# Substitutions in an antibody Fv directed against an HMA domain-containing protein

The target is an HMA domain-containing protein, represented by this sequence: MEHIEIRIDGMSCGGCVASVTRALQAVDGVKTVSVTLDPPQARVDFDAADTDAAEIERAVEDAGYDVIR

The starting binder is an antibody Fv with these heavy and light variable domains: VH: EVQLVQSGAEVKKPGASVKVSCKASGYDFASFAMHWVRQAPGQGLEWIGGILPRVDITFYRRKFQGRVTMTADTSTSTVYMELSSLRSEDTAVYYCARLSVTRVRPRSYWGQGTLVTVSS VL: DVQVTQSPSSLSASVGDRVTITCRSSQSLPRDGGRYRLSWYLHKPGKAPQLLIYDTSSRASGVPDRFSGSGSGTDFTLTISSLQPEDFATYYCQQHQLFGYTFGQGTKVEIK

Modelled complex:
């Protein structure tokens, strides 16, 4: 079980939170998802045998938001 | 080893319903979406929809919305797809599949297929 | 929503030939932050589909390097550099969006 926190640019509303949450929940191997606006970030627990941070970040980008490093 | 084992062939009349099962083993069943794909005779592969058991979310191709229901039983690691109001055009081999592929899991997994024949 | 269309619908080829199959999407696939989510499958009658390529150009586990993929935007290509007897099959491109998948109509590769 691994944990990451992803800072997200362009996320400014409740609808954005729902969209990012659904996108991250759809990633196979993700166990828990928590998305907030203040700060704008996602907190994700996942199984490293099934996915990785790169795929989780890609799901945020596929939903239309930028990942901040 | 990941295995997806489907229920046996079905013969149905127009207007009936069919329920196909897919029993999964070899992985954390609840954490992966299970998808259904069919192939009618002489046709290509057609995605129907999927279910993610961990959060009990279903998603259906618009064409099938209202006729398809997918459910999951985590105690038996089994997904079900029910298709109602059957027509002859629904005659196909139906596959369950884990379709998500990543760098850490660069494979898809498919059931053996279930032939559903709709005839009068 | 996104449709993918393959070309050609069928082709005849000999062992050793170079084969190229194209897939065109109805909308430009997103590129930001990663590779396009476009896959290629091989399917033979009576068998389950077999994944060949994912993310446009990455080979799936156990897939020989004679299979390669490329493309961007709306146009994608599967290439088989030297066709083998086991490669006579139907090939499908497949696009993935969030929760949904779309398969192309298929390209049948037959022995000449």
């Amino acid at each position: 079980m691994e944990h990451i926190e992803i800072r997200i640019d362009g996320m400014s509303c409740g609808g954005c939170v729902a969209s990012v949450t659904r996108a991250l929940q759809a990633v196979d191997g993700v166990k828990t998802v928590s998305v907030t606006l203040d700060p704008p970030q996602a907190r994700v627990d996942f199984d490293a045998a099934d996915t990785d941070a790169a795929e989780i970040e890609r799901a945020v980008e596929d939903a239309g938001y930028d990942v901040i490093r | 080893e990941v295995q997806l084992v489907q229920s046996g062939a079905e013969v149905k009349k127009p207007g009936a319903s069919v329920k196909v099962s897919c029993k999964a083993s070899g992985y954390d069943f609840a954490s992966f979406a299970m998808h259904w794909v069919r192939q009618a005779p002489g046709q290509g592969l057609e995605w129907i929809g999927g279910i993610l058991p961990r959060v009990d979310i279903t998603f259906y191709r618009r064409k099938f919305q209202g006729r398809v229901t997918m459910t999951a039983d985590t105690s038996t690691s089994t997904v079900y797809m029910e298709l109602s109001s059957l027509r002859s055009e629904d005659t196909a081999v139906y596959y369950c599949a884990r379709l998500s592929v990543t760098r850490v899991r660069p494979r898809s997994y498919w059931g053996q297929g279930t032939l559903v024949t709709v005839s009068s | 929503d996104v449709q993918v269309t393959q070309s050609p619908s069928s082709l005849s080829a000999s062992v050793g030939d170079r084969v190229t199959i194209t897939c065109r999407s109805s909308q430009s696939l997103p590129r930001d932050g990663g590779r396009y989510r476009l896959s290629w499958y091989l399917h033979k009658p009576g068998k389950a589909p077999q994944l060949l390529i994912y993310d446009t150009s990455s080979r799936a586990s156990g897939v020989p390097d004679r299979f390669s993929g490329s493309g961007s935007g709306t146009d994608f290509t599967l290439t088989i550099s030297s066709l083998q007897p086991e490669d006579f099959a139907t090939y499908y491109c497949q696009q993935h969006q969030l929760f949904g998948y779309t398969f192309g109509q298929g390209t049948k590769v037959e022995i000449k």

The target site spans two helical stretches, Arg22 to Ala26 and Glu55 to Asp62, together with the loops Val27 to Val30 and Ala48 to Asp52 and the strand residue Lys31. It is largely acidic, although Arg22, Lys31 and Arg58 supply positive charge. Residues are numbered sequentially along each chain, without an antibody numbering scheme. All structures and binding effects described here are predicted by computation rather than measured in a laboratory.

## 1. Heavy Arg54 to Tyr and light Arg35 to Trp

The mutant carrying heavy Arg54 to Tyr and light Arg35 to Trp shows reduced predicted binding relative to the starting design, the first incumbent. Heavy Arg54, in CDR-H2, hydrogen-bonds to the backbone of target Gln25 and Val30 and rests against Lys31, whereas light Arg35 only grazes target Arg58. The mutant cannot be placed reliably. Loss of the heavy-chain bonds is a plausible cause, but the pair does not isolate it.

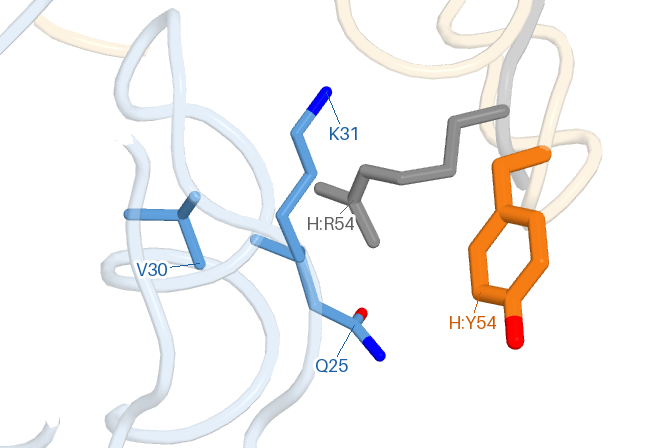
Heavy Arg54 to Tyr, with the old side chain in gray, the new in orange, and target Gln25, Val30 and Lys31 in blue. In every panel, a dashed line is a polar contact in that particular model; some don't hold up in repeat predictions, and the text doesn't count them.

## 2. Heavy Thr102 to Ser and heavy Val104 to Asp

The predicted effect of heavy Thr102 to Ser with heavy Val104 to Asp is much weaker binding. In the incumbent's CDR-H3, Thr102 lies against target Glu55, and Val104 against target Thr51 and Asp52. No dependable complex emerges for the mutant. The new carboxylate may be repelled by target Asp52, while serine gives up a methyl group available for packing.

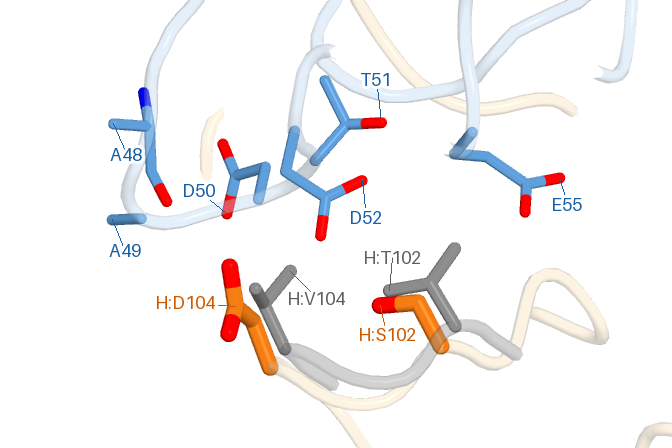
Heavy Thr102 to Ser and Val104 to Asp, superposed on the earlier pose beside target Ala48 to Asp52 and Glu55.

## 3. Heavy Arg54 to Gly

With heavy Arg54 changed to Gly, the binder is expected to engage the target far less readily. Glycine has no side chain to reach the backbone of target Gln25 and Val30 or to cover Lys31, and the binding geometry becomes uncertain. This single substitution suggests that the arginine anchors CDR-H2, although added loop flexibility could also contribute.

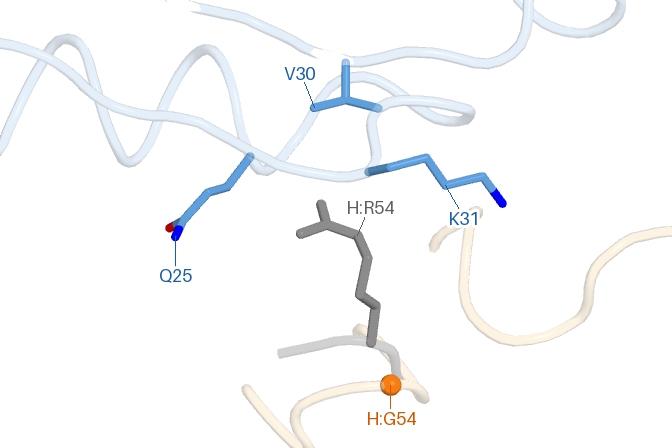
Heavy Arg54 to Gly, superposed on the earlier pose beside target Gln25, Val30 and Lys31.

## 4. Heavy Val104 to Tyr and light Gly33 to Lys

In the mutant combining heavy Val104 to Tyr and light Gly33 to Lys, predicted recognition is far poorer than in the incumbent. The valine fits against target Thr51 and Asp52, while the glycine lightly brushes target Glu61. Tyrosine may be too bulky, or CDR-L1 may need glycine's conformational freedom. Without a reliable model of the mutant complex, both remain conjectures.

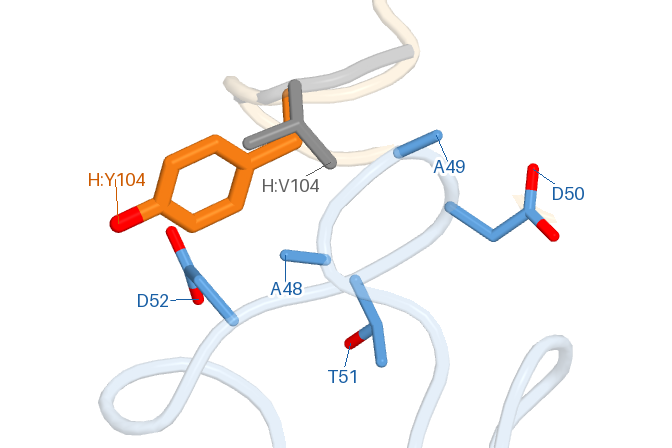
Heavy Val104 to Tyr, superposed on the earlier pose beside target Ala48 to Asp52.

## 5. Light Gly34 to Val and light Arg37 to Ile

Judged against the incumbent, light Gly34 to Val with light Arg37 to Ile confers essentially no change in predicted binding. Isoleucine loses the arginine's salt bridges to target Glu55 and Asp62, but also removes a positive charge near target Arg58. The valine makes marginal contact with target Asp62. As the binder shifts, some heavy-chain hydrogen bonds disappear and heavy Arg98 pairs with target Asp28. These changes may offset one another, and the pair is not retained.

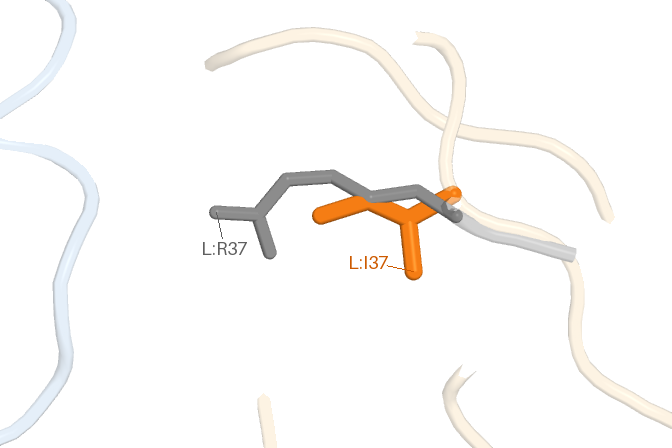
Light Arg37 to Ile, with the old binder superposed on the new pose and no target residue near enough to draw.

## 6. Heavy Arg103 to Tyr

The heavy Arg103 to Tyr mutant shows greatly reduced binding in the prediction. The arginine forms a salt bridge with target Asp52, which a neutral aromatic ring cannot reproduce. The mutant has no well-defined placement, consistent with this charge pair helping to position CDR-H3.

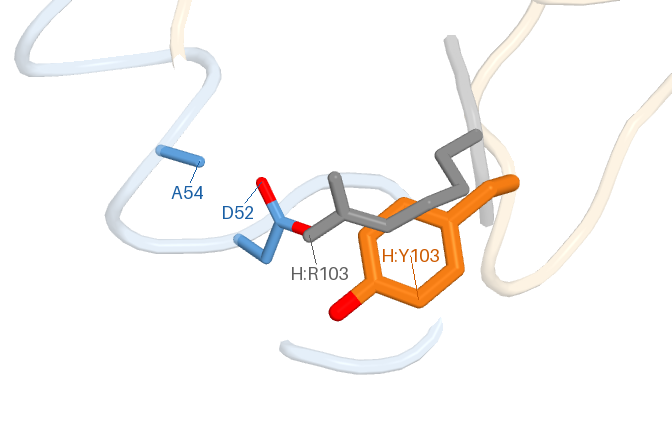
Heavy Arg103 to Tyr beside target Asp52 and Ala54.

## 7. Heavy Thr102 to Asn

The expected effect of heavy Thr102 to Asn is that binding gets stronger. Asparagine preserves the contact with target Glu55 and adds a hydrogen bond to the backbone of target Asp50, presumably because its amide reaches farther than threonine's hydroxyl. Elsewhere, heavy Leu52 comes to rest on target Gln25. This mutant becomes the incumbent.

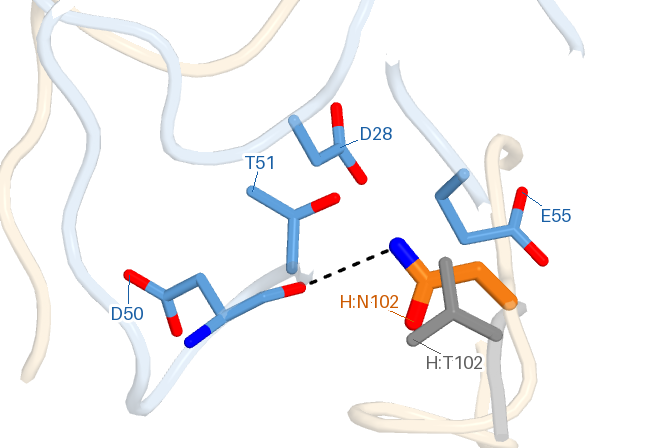
Heavy Thr102 to Asn among target Asp28, Asp50, Thr51 and Glu55.

## 8. Heavy Arg105 to His

After substitution of heavy Arg105 to His, the Fv is predicted to bind less readily. Histidine keeps the hydrogen bond to the backbone of target Ala49 and still lies against Asp50, but the salt bridge to that aspartate becomes a hydrogen bond. Nearby heavy-chain contacts also rearrange. Since histidine is mostly neutral, the result suggests that positive charge matters here.

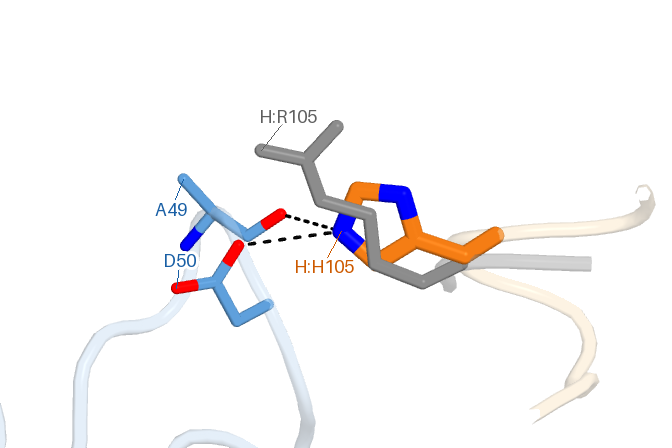
Heavy Arg105 to His beside target Ala49 and Asp50.

## 9. Heavy Leu52 to Ile and light Gln97 to Asn

In the mutant with heavy Leu52 to Ile and light Gln97 to Asn, computed recognition is greatly improved over the incumbent. Heavy residue 52 moves its contact from target Gln25 to Ala26, and heavy Ile57 takes over at Gln25. Light residue 97 has no persistent target contact in either form, yet neighbouring light Leu98 now reaches target Asp62 and Ala63. Better shape complementarity is a reasonable inference, though neither substitution can be credited alone. Both are carried forward.

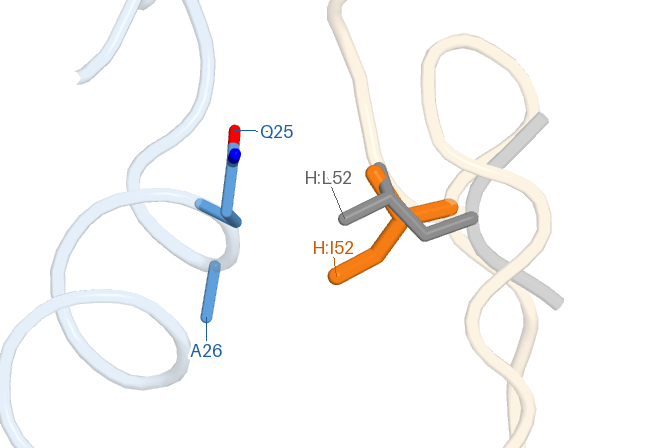
Heavy Leu52 to Ile beside target Gln25 and Ala26.

## 10. Heavy Phe32 to Tyr and heavy Ser100 to Tyr

Relative to the incumbent, heavy Phe32 to Tyr with heavy Ser100 to Tyr confers diminished predicted binding. Heavy Tyr32 adds a hydrogen bond to target Asp50, and heavy Tyr100 presses on target Val27 and Asp28, where serine only skimmed Asp28. However, heavy Arg54 loses its bond to the target Gln25 backbone, and heavy Val104 and light Leu98 each lose some packing. The extra bulk may disturb the fit elsewhere.

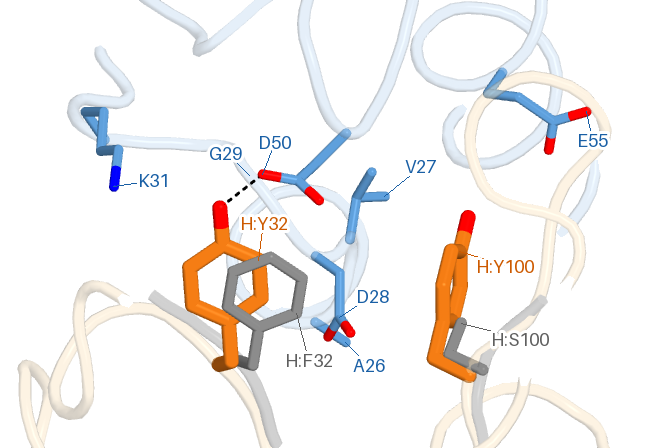
Heavy Phe32 to Tyr and Ser100 to Tyr, with target residues including Val27, Asp28, Gly29 and Asp50.

## 11. Heavy Arg105 to Glu

The heavy Arg105 to Glu mutant shows sharply reduced modelled binding. The salt bridge and packing with target Asp50 vanish, glutamate finds no stable partner, and the binder shifts. Repulsion probably contributes, since the ranking at this position follows charge: arginine, then histidine, then glutamate.

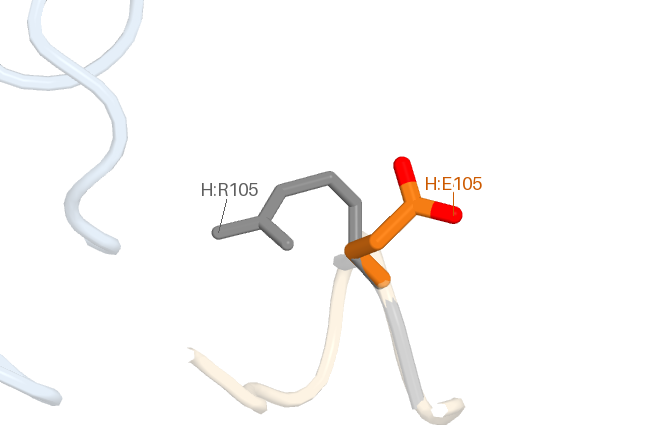
Heavy Arg105 to Glu, with the old binder superposed on the new pose and no target residue within drawing range.

## 12. Heavy Ser100 to Lys

Heavy Ser100 to Lys is predicted to leave binding neither appreciably stronger nor weaker. Where serine hardly meets target Asp28, lysine lies along Asp28 and Asp50 and hydrogen-bonds to the Asp50 backbone. Heavy Val104 and Arg105 meanwhile lose packing against target Ala49 and Asp50, respectively, which may cancel the gain. The incumbent keeps serine.

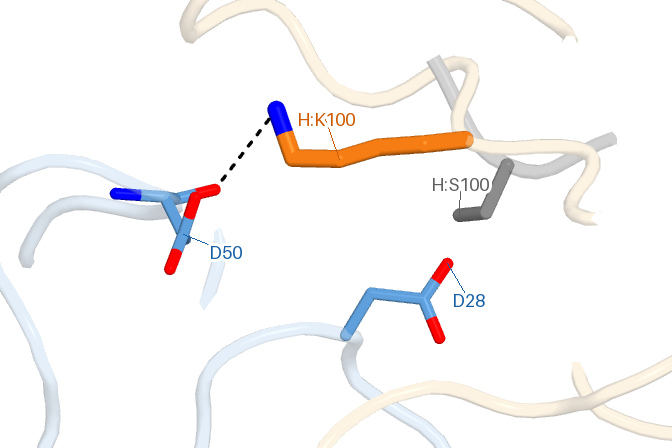
Heavy Ser100 to Lys beside target Asp28 and Asp50.

## 13. Light Asp32 to Ser

With light Asp32 changed to Ser, the Fv is expected to bind more readily. The aspartate has no lasting target contact, whereas serine hydrogen-bonds to target Arg58 and Asp62 and sits against Arg58. The adjacent light Gly33 gains a backbone hydrogen bond to target Glu61. Removing a negative charge probably lets CDR-L1 approach these helical carboxylates. The substitution joins the incumbent.

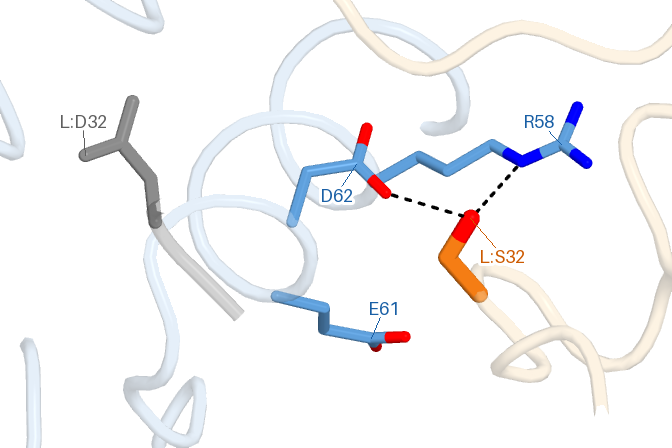
Light Asp32 to Ser beside target Arg58, Glu61 and Asp62, with the old binder superposed on the new pose.

## 14. Light Asp55 to Tyr

In the light Asp55 to Tyr mutant, predicted recognition is much poorer than in the incumbent. This CDR-L2 aspartate forms a salt bridge with target Arg58, despite lying near target Glu55. Tyrosine contacts and hydrogen-bonds to both, but the ion pair is gone, as is the bond from light Ser32 to target Asp62. The neutral contacts apparently cannot make up for these losses.

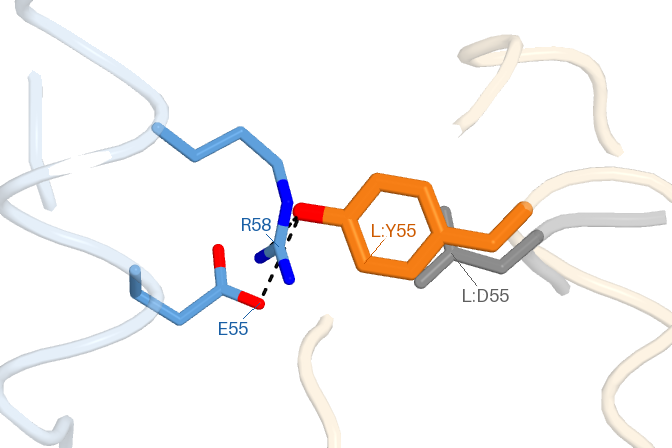
Light Asp55 to Tyr beside target Glu55 and Arg58.

## 15. Heavy Ala33 to His and light Gly33 to Glu

Judged against the incumbent, heavy Ala33 to His with light Gly33 to Glu confers greatly diminished computed binding. Histidine keeps alanine's backbone bond to target Asp28 and adds bonds to target Ala26 and Asp28. Glutamate loses glycine's backbone bond to target Glu61, while light Ser32 loses its backbone bond to target Arg58 and its bond to Asp62. Renewed repulsion of CDR-L1 is plausible, although crowding by histidine cannot be excluded.

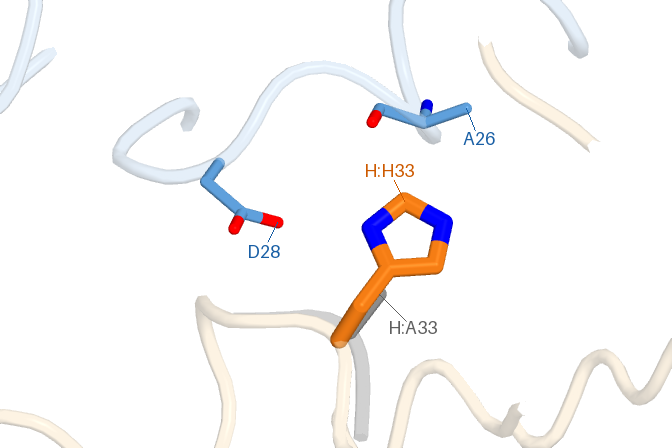
Heavy Ala33 to His beside target Ala26 and Asp28.

## 16. Heavy Phe32 to Ile and light Arg37 to Leu

The mutant bearing heavy Phe32 to Ile and light Arg37 to Leu shows reduced predicted binding. Isoleucine still contacts target Asp28 and Asp50, and leucine still contacts target Arg58, but the salt bridge to target Asp62 is lost. Heavy Arg98 gains a bridge to target Asp50, while heavy Arg105 and light Ser32 lose some contact. Because mutant 5 tolerates losing light Arg37, the missing aromatic ring may matter, but the backgrounds differ and the cause is unresolved.

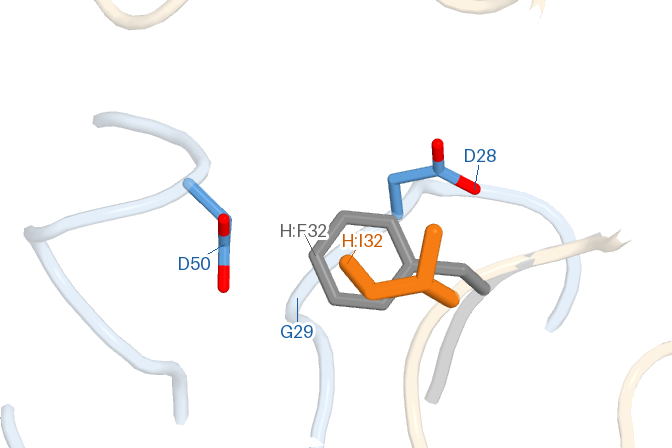
Heavy Phe32 to Ile beside target Asp28, Gly29 and Asp50.

## 17. Heavy Asn102 to Asp

The expected effect of heavy Asn102 to Asp is that binding gets far weaker. Asparagine hydrogen-bonds to the backbone of target Asp50 and lies against Glu55, whereas the mutant yields no trustworthy bound arrangement. Aspartate is similar in size, so its charge and lack of a side-chain hydrogen-bond donor are the probable liabilities on this acidic surface.

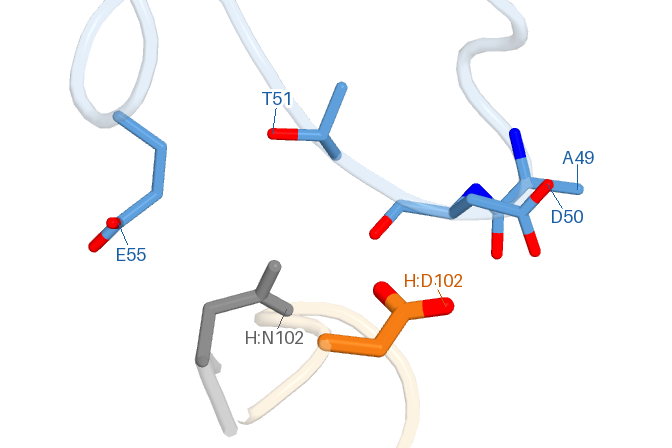
Heavy Asn102 to Asp, superposed on the earlier pose beside target Ala49, Asp50, Thr51 and Glu55.

## The best design and the preferences of the target

The best design is mutant 13, which is predicted to bind far better than the start, with a confidently modelled interface. It carries heavy Leu52 to Ile, heavy Thr102 to Asn, light Asp32 to Ser and light Gln97 to Asn.

Its sequence is: VH: EVQLVQSGAEVKKPGASVKVSCKASGYDFASFAMHWVRQAPGQGLEWIGGIIPRVDITFYRRKFQGRVTMTADTSTSTVYMELSSLRSEDTAVYYCARLSVNRVRPRSYWGQGTLVTVSS VL: DVQVTQSPSSLSASVGDRVTITCRSSQSLPRSGGRYRLSWYLHKPGKAPQLLIYDTSSRASGVPDRFSGSGSGTDFTLTISSLQPEDFATYYCQQHNLFGYTFGQGTKVEIK

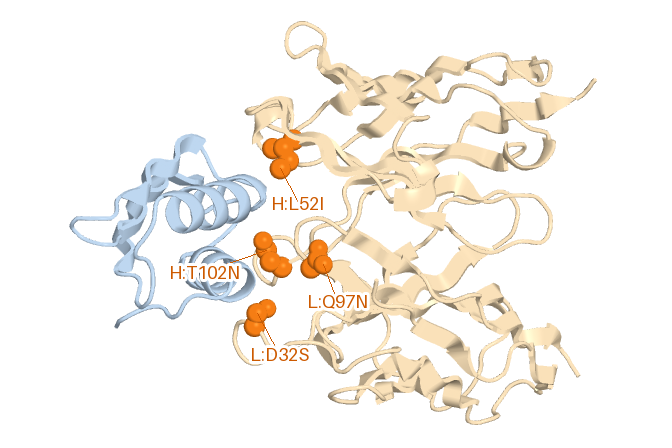
The final complex, with the target in pale blue, the binder in pale orange and side chains that differ from the start as orange spheres.

The predictions favor a CDR-H3 that complements the target's acidic loop: arginines at heavy 103 and 105 for target Asp52 and Asp50, a neutral amide at heavy 102, and probably a compact valine at heavy 104. In CDR-H2, they favor heavy Arg54 for bonding to the target backbone. Heavy Ile52, which meets target Ala26, and light Asn97 are supported only as a pair.

Along the helix bearing target Arg58, the predictions favor light Asp55 as a charge partner and a small, neutral hydrogen-bonding residue at light 32, probably with glycine beside it. They disfavor acidic side chains at heavy 102, heavy 105 and light 32, and every mutant that introduces tyrosine ranks lower, though several carry other changes. Extra positive charge is not sufficient, as lysine at heavy 100 shows. New contacts appear most useful when the existing salt bridges and backbone hydrogen bonds stay in place.